Interviewer: What surface does the antibody cover on this target, a DUF2470 domain-containing protein from a Gammaproteobacteria bacterium? Here are the sequences.

Target: MKKLSEDDKDGIIEHMNSDHPDAVLLYLRHYAKLPLSESGVIVDVEENEIKVKATIRNKNSGELKNAMVVIPLIRRVETIKEAEHVMVEMFLAAKKALEV

Starting Fv: VH: QVQLQQSDAELVKPGASVKISCKASGYTFTKYMLHWAKQKPEQGLEWIGYIITKKGTAKYNEKFKGKATLTADKSSSTAYMQLNSLTSEDSAVYFCKRSGPGHWGQGTTLTVSS VL: DIQMTQSPASLSVSVGETVTITCRASENIYIYLAWYQQKQGKSPQLLVYATDKLADGVPSRFSGSGSGTQYSLKINSLQSEDFGSYYCQHNFSLELTFGGGTRLEIK

Co-folded model of the target and the binder:
């Protein structure tokens, strides 16, 4: 099976964190079911999942905490182009589901 | 605040090479790719490629493969673009741009003249 | 790859008029479109990102709209400082692609 190269993973990470941080936040809120997430930074991309360093507000104390969150992709991605399409599909689905 | 400071304008002869620098400040250099773009006088912007500053590897627009070489020096937070075998078609303003909306260098004018 | 067709190529208009610039993508770019203003001799300055979000400090007379393959920048009540060139740019992919530009000249 084809795999993303480490350079391709780095490119996807830097692109998503800089150009689409709002999408990363919606992935946390919708797919990870973390509605109190305030921000997220993708730290790893694999063919079937991403890892996100999330900043999450505690409901009771109001304190912000960091957590490492794994978010499955809706489809396996083996190329940058496939990742671009899956990432936008997941964003639009999350946006619709959260009515934002 | 994000700043990208490019090197001064260059006047060079056909056949020469030139190396344009882009010094970054105000952010963590290795967390963002840097793009380069070309703009000929009174014309639009053309993407040259990007460099993954973390590892120093680059991807190029096919049109610029063999013409441009992108490098980065993490210790000085500086990216470079070398242009080879210069012709008058290479006369343009060249910009570096960090990924994300906005974030442009001031541009470097290259004039190739015989 | 994705082609961006921007129109018109140039406009000559008076202060106070309303201007609309359009950009068509060869395929869906899913709202990932930015608009830049470029004054002669200067670098591009961000006006709008994600189709309709104004960059900090941009006057509210600027607005963006669109979806799918069709996007627009509108400038209401044009001011003398609005002359220059305007470019659309998608950031859907890791590669950057720009529209051909619109030169806005003030009568």
């Amino acid at each position: 099976m084809k795999k993303l190269s480490e350079d391709d993973k780095d490119g996807i990470i830097e692109h998503m964190n800089s150009d689409h941080p709002d999408a990363v936040l919606l992935y946390l809120r919708h797919y990870a079911k973390l509605p109190l997430s305030e921000s997220g930074v993708i730290v790893d991309v694999e063919e079937n999942e991403i890892k996100v360093k999330a900043t999450i507000r505690n409901k009771n104390s109001g304190e912000l905490k960091n957590a490492m969150v794994v978010i499955p992709l809706i489809r396996r991605v083996e190329t940058i182009k496939e990742a671009e399409h899956v990432m936008v599909e997941m964003f639009l689905a999350a946006k619709k589901a959260l009515e934002v | 605040q994000v700043q990208l400071q490019q090197s001064d304008a260059e006047l060079v002869k056909p056949g020469a090479s030139v190396k344009i620098s882009c010094k970054a400040s105000g952010y963590t250099f290795t967390k963002y790719m840097l793009h380069w773009a070309k703009q000929k006088p009174e014309q639009g912007l053309e993407w040259i490629g990007y460099i993954i500053t973390k590892k120093g590897t680059a991807k190029y627009n096919e049109k610029f493969k063999g013409k441009a070489t992108l490098t980065a020096d993490k210790s000085s937070s500086t990216a470079y673009m070398q242009l080879n075998s210069l012709t008058s078609e290479d006369s343009a303003v060249y910009f570096c741009k960090r990924s994300g909306p906005g974030h442009w260098g001031q541009g470097t004018t290259l004039t190739v003249s015989s | 790859d994705i082609q961006m067709t921007q129109s018109p190529a140039s406009l000559s208009v008076s202060v106070g008029e309303t201007v609309t610039i359009t950009c068509r993508a060869s395929e869906n770019i899913y709202i990932y479109l930015a608009w830049y203003q470029q004054k002669q001799g200067k670098s591009p300055q961000l006006l709008v990102y994600a189709t309709d979000k104004l960059a900090d400090g941009v006057p509210s007379r600027f607005s963006g709209s669109g979806s799918g393959t069709q996007y627009s920048l509108k400038i209401n009540s044009l001011q003398s400082e609005d002359f220059g060139s305007y470019y659309c740019q998608h950031n859907f992919s890791l590669e950057l692609t720009f529209g051909g530009g619109t030169r806005l000249e003030i009568k």

Designer: It covers two mostly helical stretches. One, from D7 to H20, is rich in acidic residues and meets mainly the heavy chain. The other, from I80 to L92, has more nonpolar side chains and meets the light chain. Structures and binding changes are all computed, not measured. Numbering is sequential along each chain, and residues not marked heavy or light are the target's.

Interviewer: I'm tempted to drop the first step, heavy G100→K. Would I miss a better binder?

Designer: No, drop it; predicted binding declines. This CDR-H3 glycine hydrogen-bonds to D19 through its backbone. Lysine might seem a natural partner for aspartate, but it only grazes S18 and D19, and heavy K54 loses its salt bridge to D10. The loop may need glycine's flexibility.

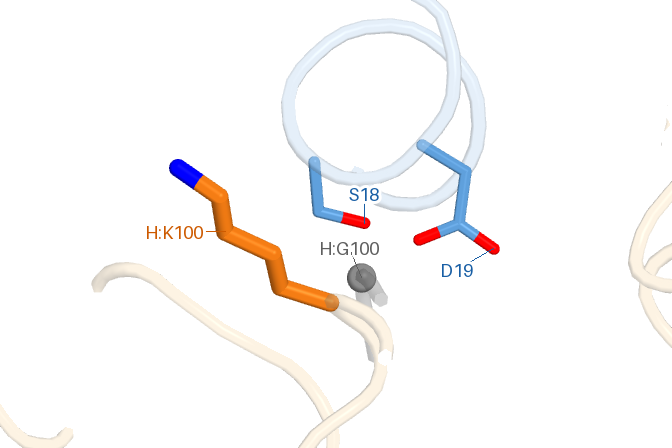
Heavy G100→K near S18 and D19, with the old side chain gray, the new one orange and target residues blue, as in all close-ups. Here and below, any dashes link polar atoms that lie close in one sampled model; the text counts only contacts that most of the models share.

Interviewer: Does binding get worse or better with heavy I52→L/light S93→L?

Designer: Worse, the model predicts. In CDR-H2, heavy I52 rests against D10, whereas leucine shifts to D7 and G11. In CDR-L3, light S93 skims H15 and E84, and leucine packs against E84 without complementing its charge. Either substitution could be responsible.

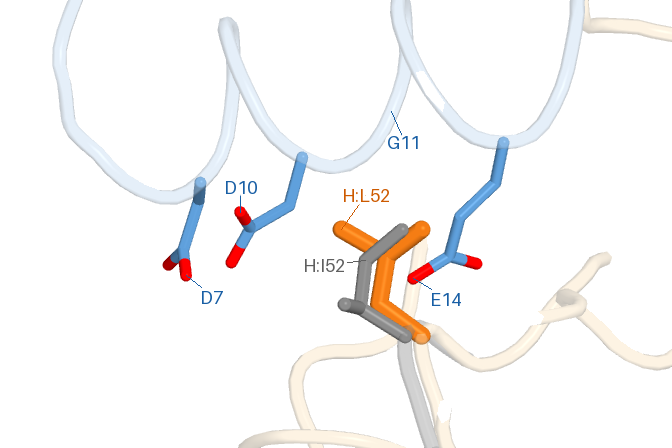
Heavy I52→L with D7, D10, G11 and E14.

Interviewer: Would heavy I52→R/light Y30→F be preferred over the running best?

Designer: No, the running best is expected to bind better. Arginine adds salt bridges to D7, D10 and E14, but heavy M33 loses its G11 packing and its backbone hydrogen bond to E14. In CDR-L1, phenylalanine keeps the tyrosine's contacts with V88 and L92 and adds H85. The new bridges may not repay the disturbance nearby, though the substitutions aren't tested separately.

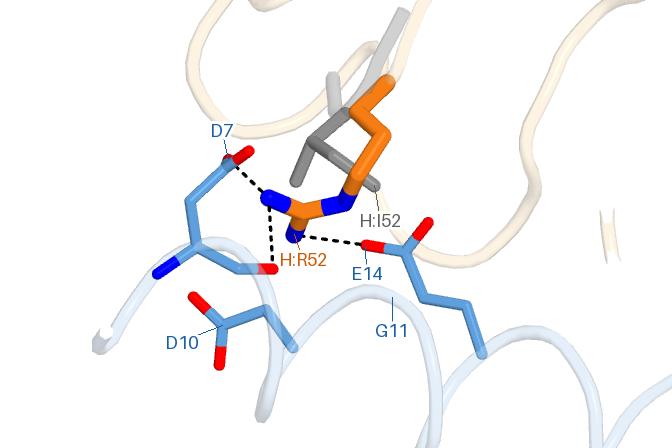
Heavy I52→R with D7, D10, G11 and E14.

Interviewer: Would dropping heavy Y32→F/light S93→R mean missing a better binder?

Designer: Yes, keep it; predicted binding improves, and this becomes the running best. In CDR-H1, either ring at heavy 32 lies against S18. Light R93 reaches further than serine, packing on K81 and E84 and forming a salt bridge with E84, despite K81's like charge. Heavy I52 also gains G11, and light I31 gains F91. The bridge is a plausible contributor, but neither substitution can take sole credit.

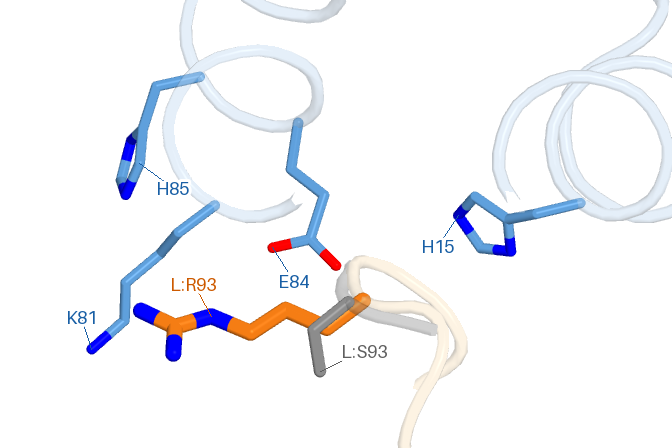
Light S93→R with H15, K81, E84 and H85.

Interviewer: Is binding worse or better with heavy P101→Y?

Designer: Most likely neither, by the prediction, so proline stays. It sits in CDR-H3, just brushing S18 and D19. Tyrosine hydrogen-bonds to the D19 backbone and light N91 gains a backbone bond to H15, but light I31 leaves F91. These changes may offset each other.

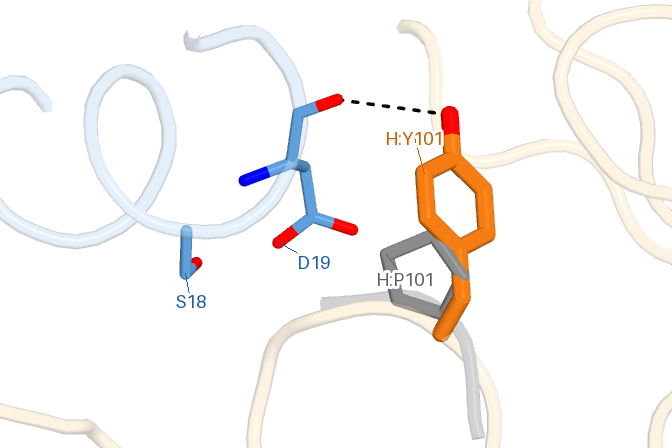
Heavy P101→Y beside S18 and D19.

Interviewer: Would heavy S99→A/light F92→L be preferred for engaging the target?

Designer: No; neither design is predicted to bind better, so the running best stands. Alanine removes the CDR-H3 serine's hydrogen bond to S18. In CDR-L3, leucine keeps V88 and the backbone bond to H15, but gives up E84, H85 and the bond to H20. Heavy K59 regains a salt bridge to D8, while heavy I52 leaves G11. The contacts don't fully explain the tie.

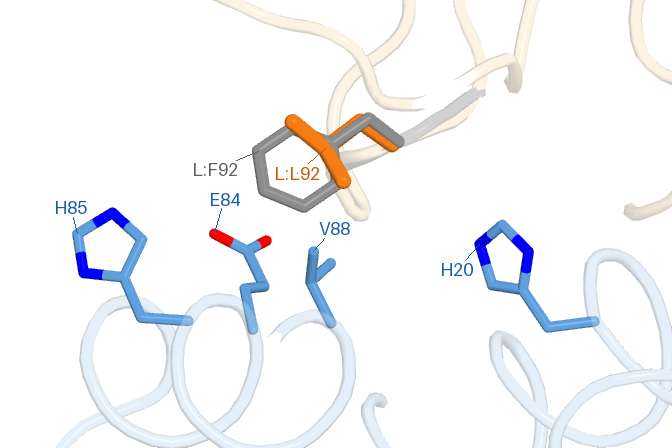
Light F92→L with H20, E84, H85 and V88.

Interviewer: Suppose I drop heavy M33→K/heavy S99→L. Do I lose a better binder?

Designer: No; predicted binding falls sharply. Heavy M33, in CDR-H1, lies across G11, E14 and H15, and heavy S99 bonds to S18. The variant has no reliable modelled pose, so I can't describe its contacts. Burying a charge or crowding the serine's site could each be costly.

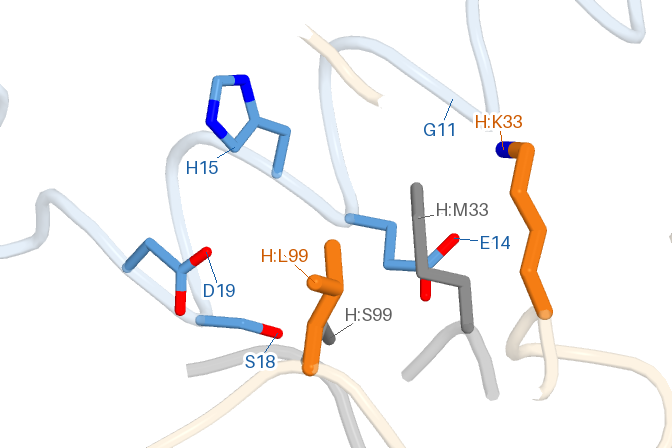
Heavy M33→K/heavy S99→L with G11, E14, H15, S18 and D19.

Interviewer: Which way does binding go with heavy Y50→R/heavy K59→R?

Designer: Down, the model suggests. In the running best, neither CDR-H2 residue does much: heavy Y50 grazes I80, and heavy K59 has no lasting contact. Afterwards, heavy R50 holds nothing steadily and heavy R59 merely brushes I80. Heavy M33 loses G11, though heavy I52 gains D10 and light Y32 gains V88. Arginine without an acidic partner apparently offers little.

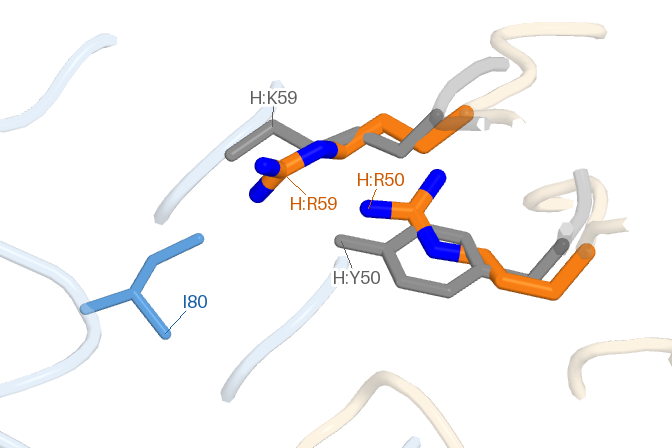
Heavy Y50→R/heavy K59→R near I80.

Interviewer: Would light Y32→R be preferred over the running best?

Designer: Yes, it is predicted to bind better and takes over. The CDR-L1 tyrosine packs against H20 and F91. Arginine packs against H20 and V88 and adds a hydrogen bond to H20, though light I31 loses F91. Its long stem and polar tip seem to suit this border between nonpolar and polar surface, with acidic D22 nearby.

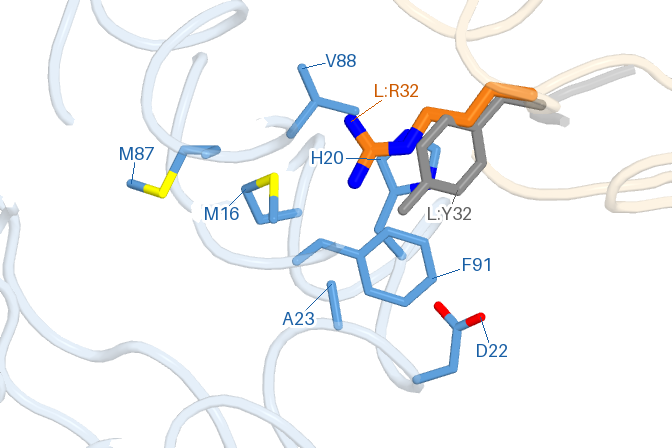
Light Y32→R with M16, H20, D22, A23, M87, V88 and F91.

Interviewer: If I leave out heavy T57→F, am I missing a better binder?

Designer: Yes, keep it; modelled binding improves, making it the running best. The CDR-H2 threonine both packs against D7 and hydrogen-bonds to it. Phenylalanine keeps only the packing, and heavy I52 gains E14. The broader ring may cover enough surface to outweigh an exposed hydrogen bond, which water can replace.

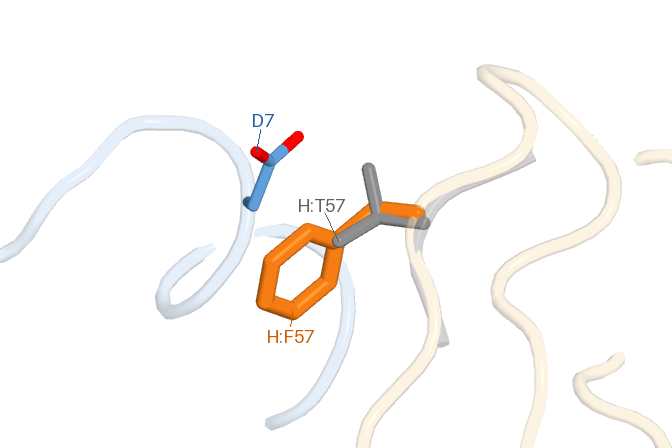
Heavy T57→F beside D7.

Interviewer: Does light Y30→D make binding worse or better?

Designer: Much worse, in the prediction. The tyrosine covers V88 and L92. Aspartate touches F91 and L92 instead, and light F92 loses E84. A short, charged side chain probably pays heavily for shedding water against this nonpolar patch.

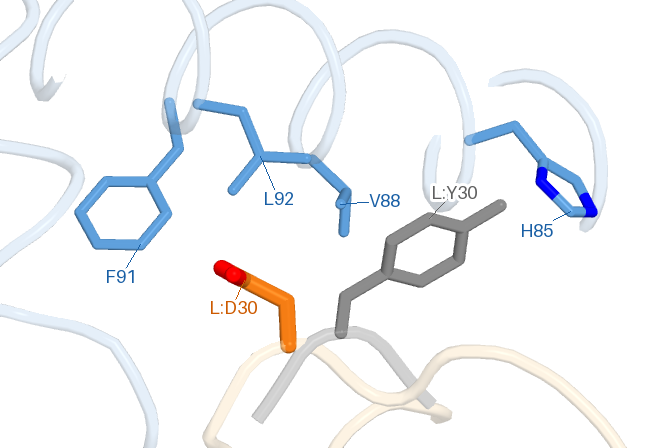
Light Y30→D with H85, V88, F91 and L92.

Interviewer: Would light Y30→R beat the running best?

Designer: No, the running best has the better computed binding. Arginine still covers V88 and L92, but light R32 shifts onto V88, losing F91 and a salt bridge it makes to D22 in the running best. Light F92 also loses its backbone bond to H15. With either charge faring poorly, I infer that this patch favors a neutral ring.

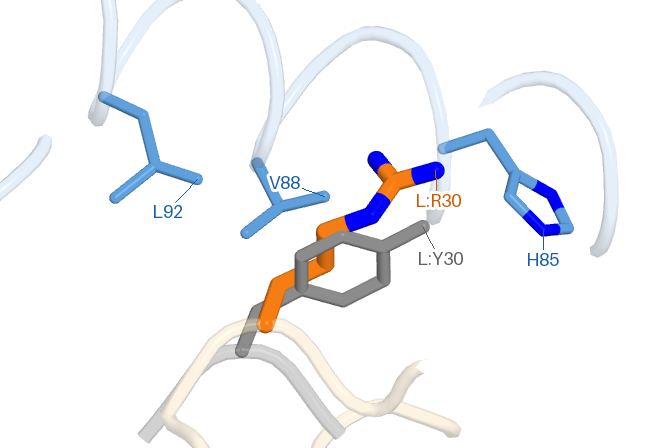
Light Y30→R with H85, V88 and L92.

Interviewer: Would I miss a better binder by dropping heavy K31→M/light L94→F?

Designer: No, drop it; binding is expected to weaken. Heavy 31, in CDR-H1, only grazes E14 either way. Light L94, in CDR-L3, spans both helical stretches, touching G11, H15, I80 and E84. Phenylalanine adds I12 but loses E84, including a backbone hydrogen bond. Heavy M33 and heavy I52 lose E14, and light F92 loses H85. The ring may be too bulky, although removing the lysine's charge could also matter.

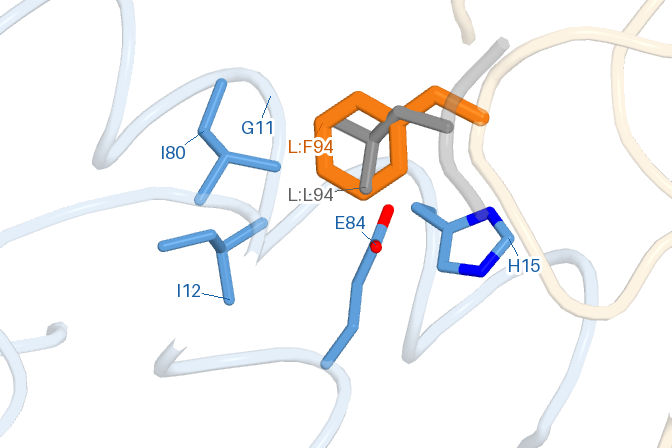
Light L94→F with G11, I12, H15, I80 and E84.

Interviewer: Is heavy F32→L worse or better for binding?

Designer: Most likely neither; the prediction is about level, so phenylalanine stays. The ring rests on S18, whereas leucine only skims E14 and S18. That packing seems to contribute little.

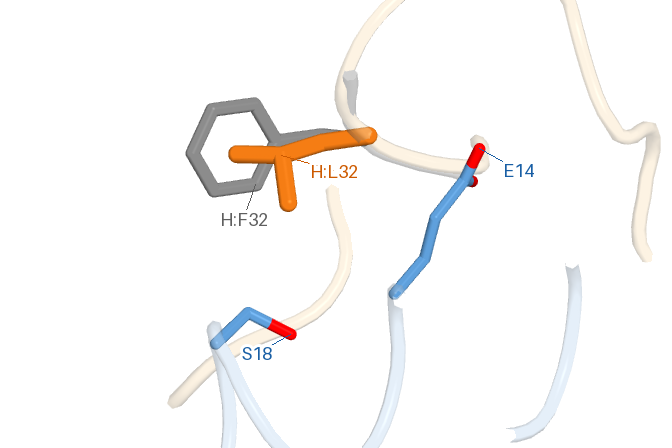
Heavy F32→L near E14 and S18.

Interviewer: Would heavy M33→E be preferred over the running best?

Designer: No, it is predicted to bind far worse. Glutamate keeps the backbone hydrogen bond to E14 but loses methionine's packing on G11, E14 and H15, and places negative charge near E14 and D19. Heavy I52 also leaves D10, while light Y30 gains H85. Repulsion may contribute, but the lysine-containing variant also fared poorly, so losing a neutral packing residue could be the shared problem.

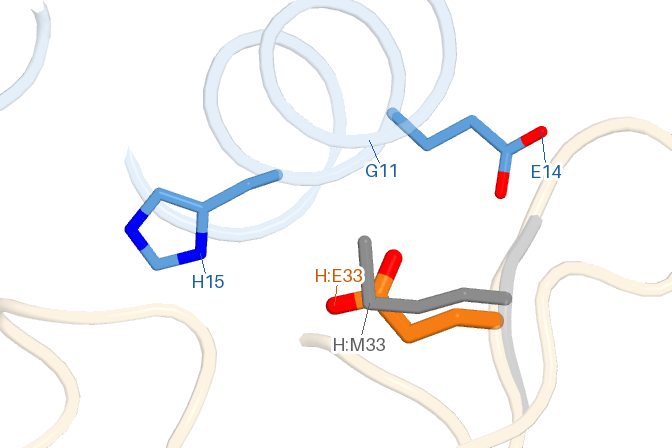
Heavy M33→E with G11, E14 and H15.

Interviewer: Which design comes out best overall?

Designer: The one carrying heavy Y32→F/heavy T57→F/light Y32→R/light S93→R. Its predicted binding is far better than the starting design's, and its interface is modelled with confidence.

Final Fv: VH: QVQLQQSDAELVKPGASVKISCKASGYTFTKFMLHWAKQKPEQGLEWIGYIITKKGFAKYNEKFKGKATLTADKSSSTAYMQLNSLTSEDSAVYFCKRSGPGHWGQGTTLTVSS VL: DIQMTQSPASLSVSVGETVTITCRASENIYIRLAWYQQKQGKSPQLLVYATDKLADGVPSRFSGSGSGTQYSLKINSLQSEDFGSYYCQHNFRLELTFGGGTRLEIK

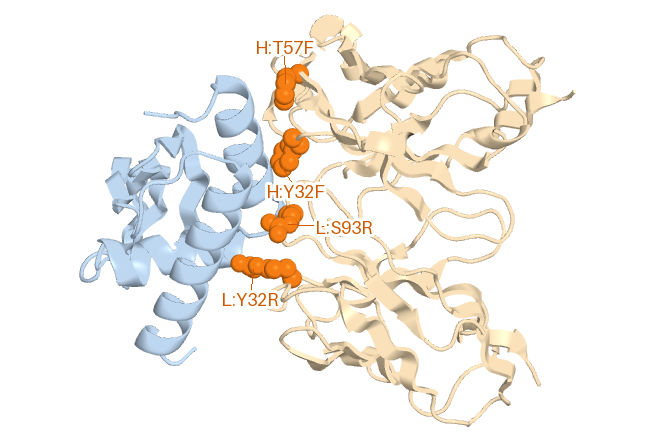
The final complex, with the target pale blue, the binder pale orange and side chains that differ from the start as orange spheres.

Interviewer: So what does this target want from a binder?

Designer: The predictions favor neutral packing at the core: methionine at heavy 33 over G11, E14 and H15, and tyrosine at light 30 over V88 and L92. Leucine at light 94 and isoleucine at heavy 52 look worth keeping, though they change only in paired substitutions. Glycine suits heavy 100 beside D19, and phenylalanine suits heavy 57 against D7.

Positive charge is favored where it finds a partner: light R32 with H20 and D22, and probably light R93 with E84, alongside the original lysines at heavy 54, 55 and 59 facing D10 and D8. Heavy 32 and heavy 101 look more tolerant. The predictions argue against charge at heavy 33 or light 30, and against adding basic residues simply because the surface is acidic, especially where they displace neighboring contacts.